An arginine on a strand, flanked by valines and lying just beyond the end of a helix, marks this site on a bacterial DsrE family protein. The binder is a nanobody, numbered sequentially rather than by an antibody scheme. All structures and binding effects here are computed, not measured.

Target: MHGDKHHDHHEHHGSDDERGRKRRTTIVISRHGMGDAPAELSLKLVQSHLGLLDADDRVPYAICLYGEGVKLAVEGSAVLDELRSLAAKGARVVVCTTCLNFFGLADRLQAGAAGSMKDIVEMQWNAKRVITL

Starting nanobody: QVQLVESGGGLVQAGGSLRLSCAASGFTVSDYIMRWYRQAPGKEREWVAAIYWNDGRTYYADSVKGRFTISRDNAKNTVYLQMNSLKPEDTAVYYCNVADYWSSPPFAEYWGQGTQVTVSA

Folding the sequences together gives this model.
């Protein structure tokens, strides 16, 4: 007798079952842009990529930002709207605390949540696919 | 203990309006992204709307944009979904959701039990 609330259709609705894990995609962004390119182009590429994810409702399981990638989640970022929209739709936007502190940006965070490298590792390992931009 | 309790669902004619409420306890609604989801019979749960913790900016699924409004009353620790110009395809169980920003891993999610909305043609 399962005395609890019918977890079978998931009072939690976000179950970590094996089928859910098989569909998870984690996006990793380690630079202020996408690809190894001059800054203006690199930034245009990441904006295009995130904009397409948002427009098509391709909401990743997680978006992990570290290195200079943390600059994408702070005040003034060209992709702030896209990151906030994806987070609003359920993406786990994790922004490296060590990196934010190194750049003096922790008080300017405007998308996602500050998290540890342990959190980033968990987001990567809980996904079926990890895509580095 | 985190609890989310939805209310305000019911039967309404197409073109009508309903206001859903999500009373929260165990946390402060303005500290988190608060969301509404819905699930129609035989369909996957779909995101409907969200309100952002820091500036209260709102986000909507395209299917409800211009018809639904998410808001919050911080004094009552309650989130609302005002649903106008309702259509039969809005028929679903509506769920309130919050993700715990500080959990490990972050974004552990909590859900209410849902409230049924039925829109008749």
């Amino acid at each position: 007798m399962h005395g609890d609330k019918h977890h079978d259709h998931h009072e939690h609705h976000g179950s970590d079952d094996e089928r859910g894990r098989k569909r998870r995609t984690t996006i990793v962004i380690s630079r202020h842009g996408m690809g190894d390119a001059p800054a203006e182009l690199s930034l245009k590429l990441v904006q295009s990529h995130l904009g397409l994810l948002d427009a098509d409702d391709r909401v990743p399981y997680a978006i992990c930002l570290y290195g200079e990638g943390v600059k994408l989640a702070v005040e003034g970022s060209a992709v702030l709207d896209e990151l906030r929209s994806l987070a609003a739709k359920g993406a786990r936007v994790v922004v490296c605390t060590t990196c934010l502190n190194f750049f003096g940006l922790a008080d300017r965070l405007q998308a996602g949540a500050a998290g540890s490298m342990k959190d980033i590792v968990e987001m990567q390992w809980n996904a079926k696919r990890v895509i580095t931009l | 203990q985190v609890q989310l309790v939805e209310s305000g669902g019911g039967l309404v004619q197409a073109g009508g309006s309903l206001r859903l409420s999500c009373a929260a306890s165990g946390f402060t609604v303005s500290d988190y992204i608060m969301r509404w989801y819905r699930q129609a019979p035989g369909k996957e749960r779909e995101w409907v709307a969200a309100i952002y913790w820091n500036d209260g900016r709102t986000y909507y699924a395209d299917s409800v944009k211009g018809r639904f409004t998410i808001s919050r009353d911080n004094a009552k620790n309650t989130v609302y979904l005002q649903m106008n110009s309702l259509k039969p395809e809005d028929t679903a169980v509506y769920y309130c959701n919050v993700a715990d920003y500080w959990s490990s891993p972050p974004f552990a999610e909590y859900w209410g039990q849902g409230t049924q909305v039925t829109v008749s043609a």

Initially, the binder's CDR3 loop meets that arginine, target Arg92, while CDR1, CDR2 and framework Trp47 surround the target helix from Arg84 to Lys89.

## Design 1

Asp55Gln+Tyr59Trp+Phe107Asp alters three binder contacts: a salt bridge to target Arg84, packing along the helix, and a ring against target Arg92, Val93, Val94 and Ala113. For binding, the combination is predicted to be harmful. No reliable pose emerges, though aspartate probably suits the valines poorly.

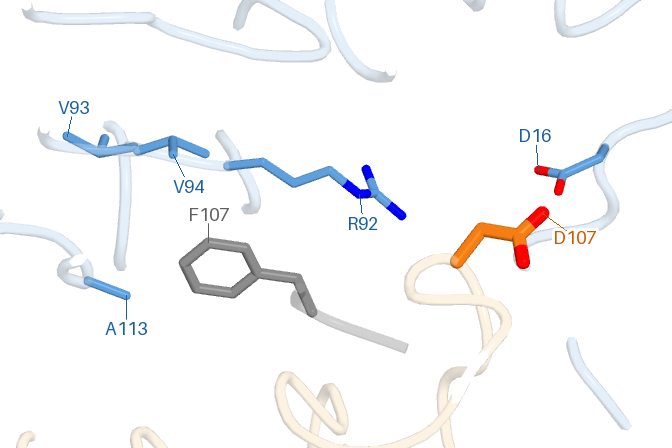
Phe107Asp overlaid on the earlier pose, old side chain gray and new orange, with target Arg92, Val93, Val94 and Ala113 blue. The close-ups each come from a single predicted structure, whose polar contacts are dashed; some don't hold up in repeat predictions, and the text doesn't count them.

## Design 2

Asp55Gln alone neutralizes the partner of target Arg84. With this mutation, affinity is expected to decrease. The pose is uncertain, but a negative charge may help where target Arg84 approaches binder Arg57.

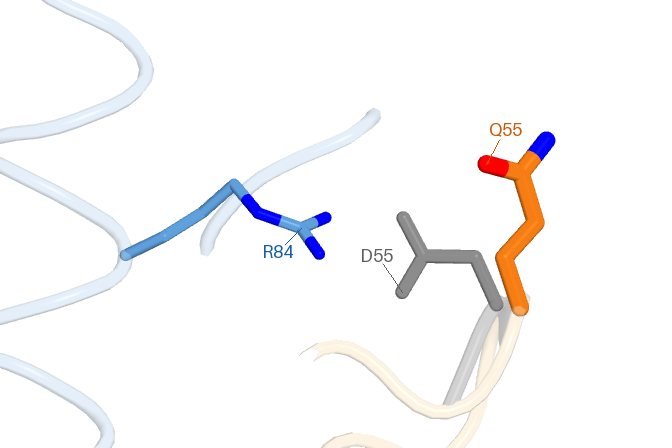
Asp55Gln overlaid on the earlier pose, with target Arg84.

## Design 3

Ala99Phe enlarges a CDR3 residue with no lasting target contact. So mutated, the nanobody is predicted to bind far more strongly, becoming the best design so far. The ring meets target Gly90, Ala91 and Arg92, probably filling vacant space. As the pose shifts, binder Tyr101 gains a hydrogen bond to the target's Val93 backbone, while binder Arg35 loses its bonds to the helix.

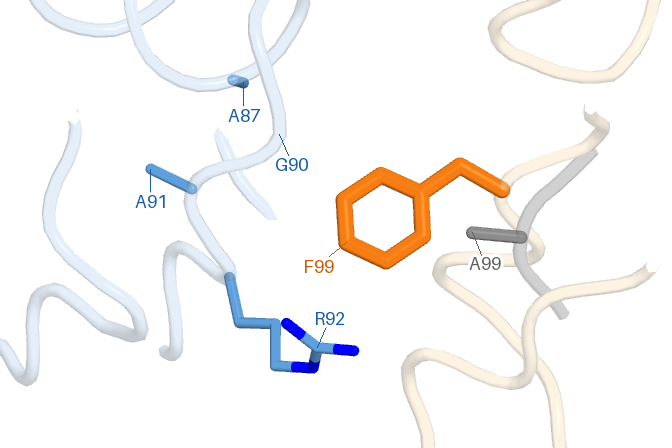
Ala99Phe with target Gly90, Ala91 and Arg92.

## Design 4

Arg35Asn shortens a CDR1 residue now only grazing target Ala87 through Gly90. For binding, this is computed to be very harmful. No dependable pose results. Such faint contacts hardly explain the loss, but a long, positive side chain may complement the carbonyl oxygens at the helix end.

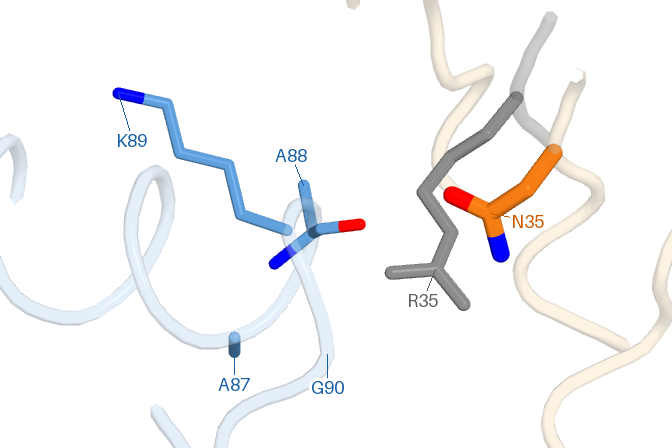
Arg35Asn with target Ala87 through Gly90.

## Design 5

Pro105Asn+Phe107Trp changes a proline brushing target Asp119 and a ring against target Arg92, Val93, Val94 and Met123. Predicted affinity increases greatly, and both mutations are kept. Binder Asn105 makes no steady contact, whereas Trp107 retains the packing, adds target Ala113 and hydrogen-bonds to Asp119. In the shifted pose, binder Arg35 regains its helix bonds. The broader ring plausibly helps, though it is not tested alone.

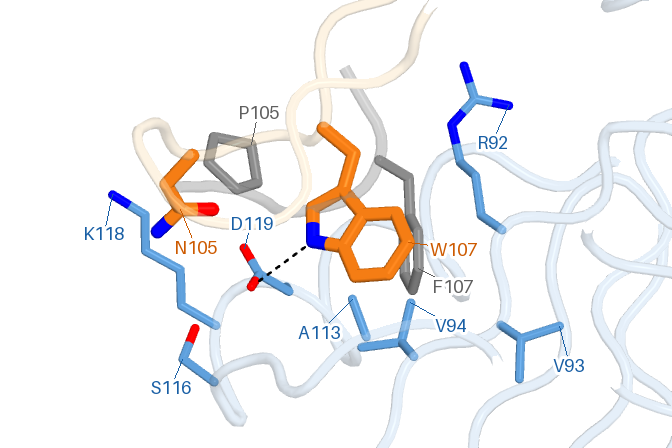
Pro105Asn+Phe107Trp, old binder overlaid on the new pose, with target Arg92, Val94, Ala113 and Asp119.

## Design 6

Trp102Gly+Ser103Gly removes two CDR3 side chains lacking steady target contacts. The mutant is expected to bind about as strongly and is not kept. Neither glycine engages the target, suggesting that these positions lie outside the interface.

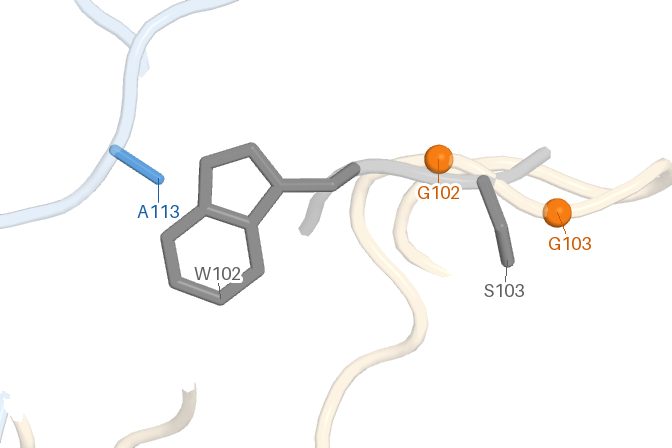
Trp102Gly+Ser103Gly with target Ala113.

## Design 7

Arg35Lys+Tyr52Asn+Phe99Ala replaces, respectively, residues bonding to the target backbone at Ala87 and Ala88, bonding to it at Arg84, and resting against Arg92. For binding, the set is predicted to be very harmful. No pose is trustworthy. Losing two rings may leave gaps, but individual effects cannot be separated.

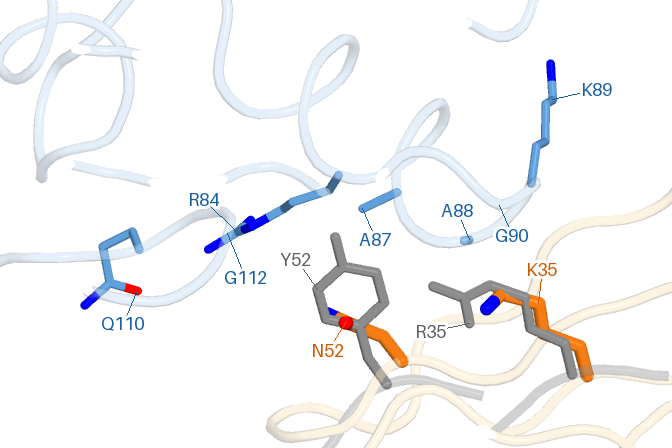
Arg35Lys+Tyr52Asn with target Arg84, Ala87 and Ala88.

## Design 8

Ile33Phe+Tyr52Trp+Asn54Thr alters packing against target Ala87, contacts with Arg84 and Ala88, and a hydrogen bond to Gln110. With these mutations, modelled affinity decreases sharply. The binder cannot be placed reliably, perhaps because larger rings crowd the helix.

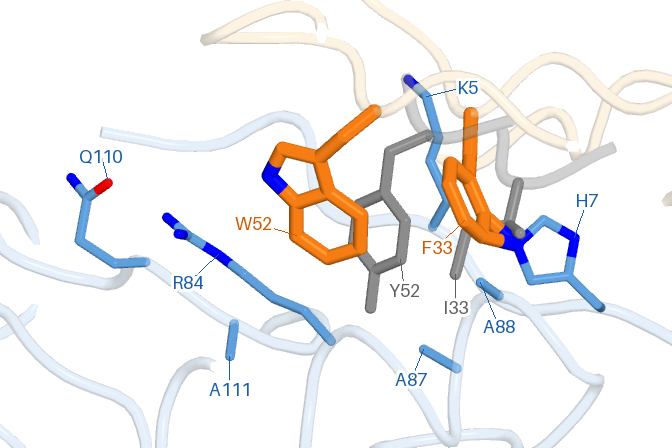
Ile33Phe+Tyr52Trp with target Arg84, Ala87, Ala88 and Gln110.

## Design 9

Tyr52Leu+Asn105Gln replaces the tyrosine bonded to the target's Arg84 backbone and an asparagine without steady contacts. So changed, the nanobody is predicted to bind less strongly. Leucine still touches target Arg84 and Ala88, but the hydrogen bond disappears, as does one from binder Tyr59 to Arg84. Since the glutamine remains unengaged, the missing hydroxyl is a likely cause.

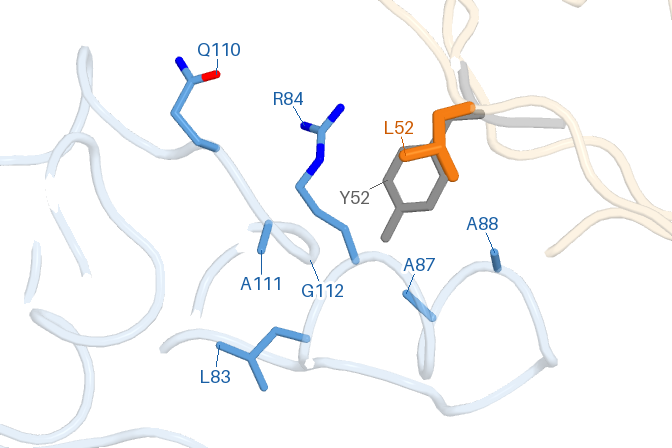
Tyr52Leu with target Arg84, Ala87 and Ala88.

## Design 10

Ile33Met+Arg35Gln+Arg57Trp changes packing against target Ala87, hydrogen bonds to the helix end, and a salt bridge to target Asp81. For binding, this is computed to be severely harmful. No convincing pose appears. The result fits a need for positive charge at binder position 35 without isolating it.

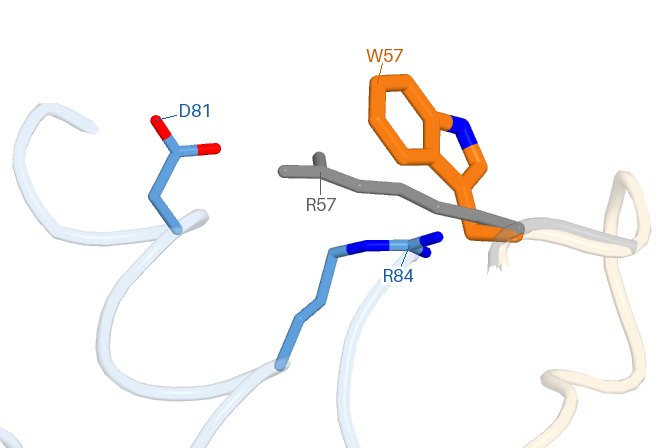
Arg57Trp overlaid on the earlier pose, with target Asp81 and Arg84.

## Design 11

Trp102Gly alone removes a ring with no regular target partner. Affinity is expected to stay put, and Design 5 remains the best design so far. Glycine makes no steady contact either, so the ring appears dispensable.

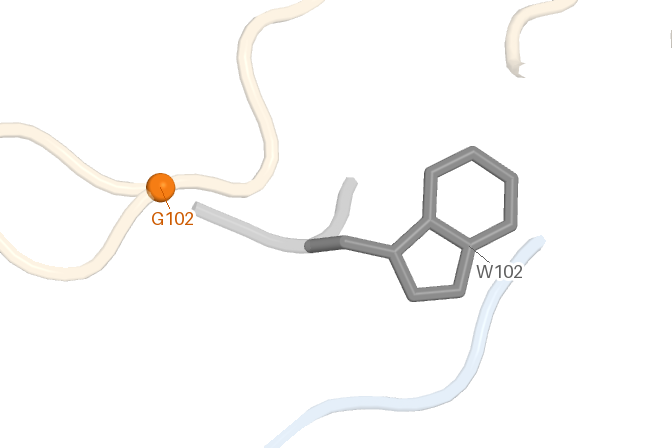
Trp102Gly, old binder overlaid on the new pose, with no target residue near enough to draw.

## Design 12

Ile33Pro+Tyr101Glu replaces residues lying against target Ala87 and Ala113. This mutant is predicted to bind far less strongly. Proline loses contact, glutamate only skims Ala113, and the shifted binder loses hydrogen bonds from its Tyr52, Tyr59 and Trp107. Proline may distort CDR1, while a carboxylate probably suits the nonpolar alanine poorly.

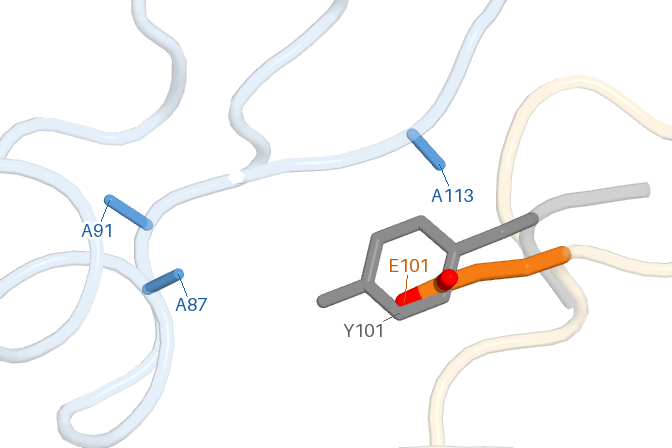
Tyr101Glu with target Ala87, Ala91 and Ala113.

## Design 13

Trp53Leu+Trp102Gly+Asn105Pro changes a ring touching target Gln110 and Gly112, plus two residues without steady contacts. For binding, the combination is predicted to be beneficial, giving the best design so far.

None of the new residues steadily touches the target. The pose shifts, bringing binder Arg57 against target Arg84 and binder Pro106 against target Asp119, while salt bridges to target Asp81 and Arg84 and a hydrogen bond to Gln110 disappear. These contacts do not clearly explain the gain.

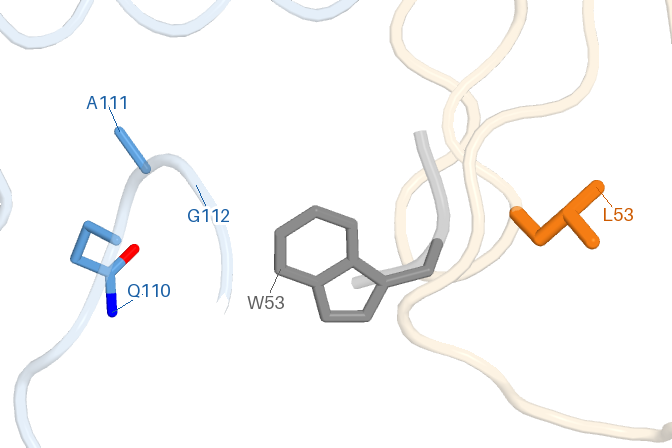
Trp53Leu with target Gln110, Ala111 and Gly112.

## Design 14

Arg35Lys replaces the arginine that touches target Gly90 and bonds to the Ala87 and Ala88 backbone. Computed affinity stays about level, and arginine is retained. In a shifted pose, lysine keeps only the Gly90 contact, suggesting that charge and reach matter more than those particular hydrogen bonds.

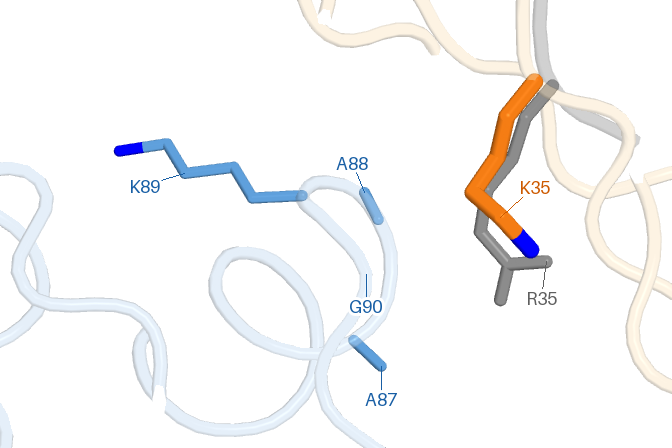
Arg35Lys with target Ala87 through Gly90.

## Design 15

Phe99Gly+Gly102Trp+Trp107Phe removes the ring against target Gly90 and Arg92, enlarges an unengaged glycine, and shrinks the ring spanning the target strand and Met123. The resulting nanobody is expected to bind far less strongly. Its Gly99 and Trp102 make no steady contact, and its Phe107 misses Met123. The pose shifts, and binder Trp47 loses its hold on target Ala88. Lost packing apparently outweighs a regained salt bridge between binder Glu109 and target Arg92.

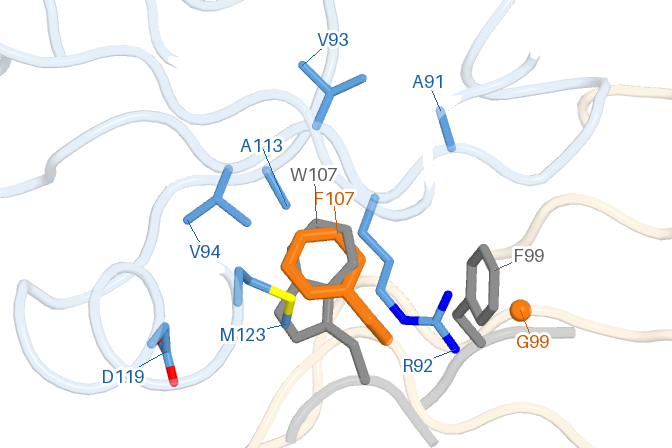
Phe99Gly+Trp107Phe with target Arg92, Val94, Ala113 and Met123.

## Design 16

Asp31Thr+Ile33Thr+Trp107Phe changes an unengaged aspartate, the isoleucine against target Ala87, and the same strand-covering tryptophan. For binding, this is predicted to be harmful. Neither threonine holds a contact, and phenylalanine loses target Met123 and a backbone hydrogen bond to Arg92. The shifted pose also sheds bonds to the helix end. Reduced nonpolar coverage at binder position 33 or 107 may be responsible.

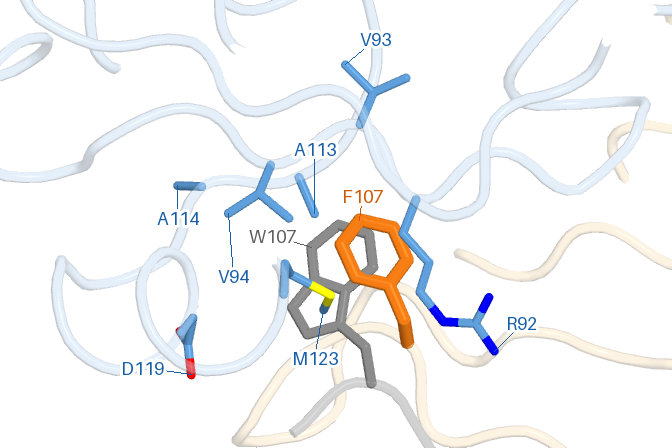
Trp107Phe with target Arg92, Val94, Ala113 and Met123.

## Design 17

Pro106Ala replaces a proline resting on target Asp119 and Glu122. With this mutation, affinity is expected to stay roughly unchanged, and proline is retained. In a shifted pose, alanine still touches Glu122, and its backbone hydrogen-bonds to target Arg92 and Asp119. Greater loop flexibility may offset the added contacts.

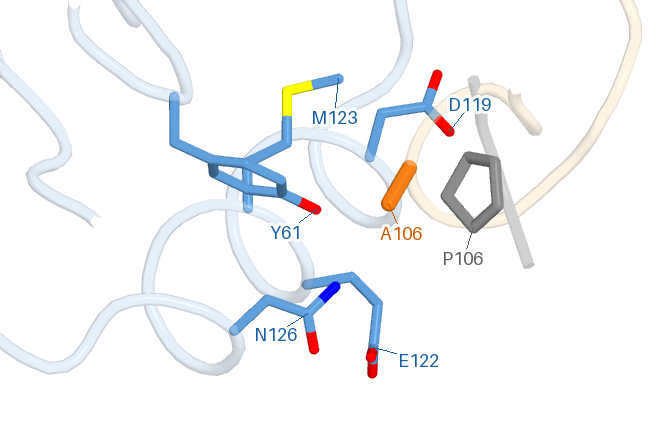
Pro106Ala with target Asp119, Glu122 and Met123.

## What the target wants

The best design overall is Design 13, which carries Trp53Leu+Ala99Phe+Trp102Gly+Phe107Trp relative to the start. It is predicted to bind far more strongly than the starting nanobody, through a confidently modelled interface.

Final nanobody: QVQLVESGGGLVQAGGSLRLSCAASGFTVSDYIMRWYRQAPGKEREWVAAIYLNDGRTYYADSVKGRFTISRDNAKNTVYLQMNSLKPEDTAVYYCNVFDYGSSPPWAEYWGQGTQVTVSA

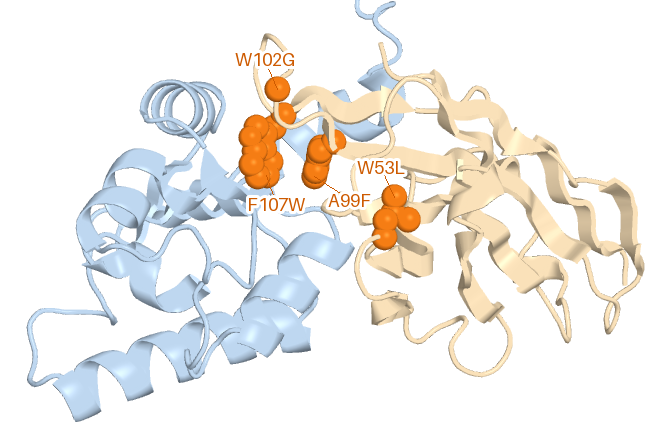
The final complex, target pale blue and binder pale orange, with side chains that differ from the start as orange spheres.

The predictions favor aromatic coverage around target Arg92: phenylalanine at binder position 99, tryptophan at 107 reaching across the valines to target Met123, and tyrosine at 101 against target Ala113. Of these, only position 99 is tested alone.

At the target helix, they favor a long, positive side chain at binder position 35, either arginine or lysine. Nonpolar Ile33 and hydrogen-bonding Tyr52 appear to support it, with binder Trp47, Ala50 and Tyr59 enclosing target Ala88. Aspartate is preferred to glutamine at binder position 55, although its salt bridge does not persist.

Binder positions 102, 103 and 106 tolerate the smaller residues tried. The predictions disfavor neutral amides at 35 and combinations that shrink the rings at 99 and 107, put acids at 101 or 107, or replace Ile33 or Tyr52.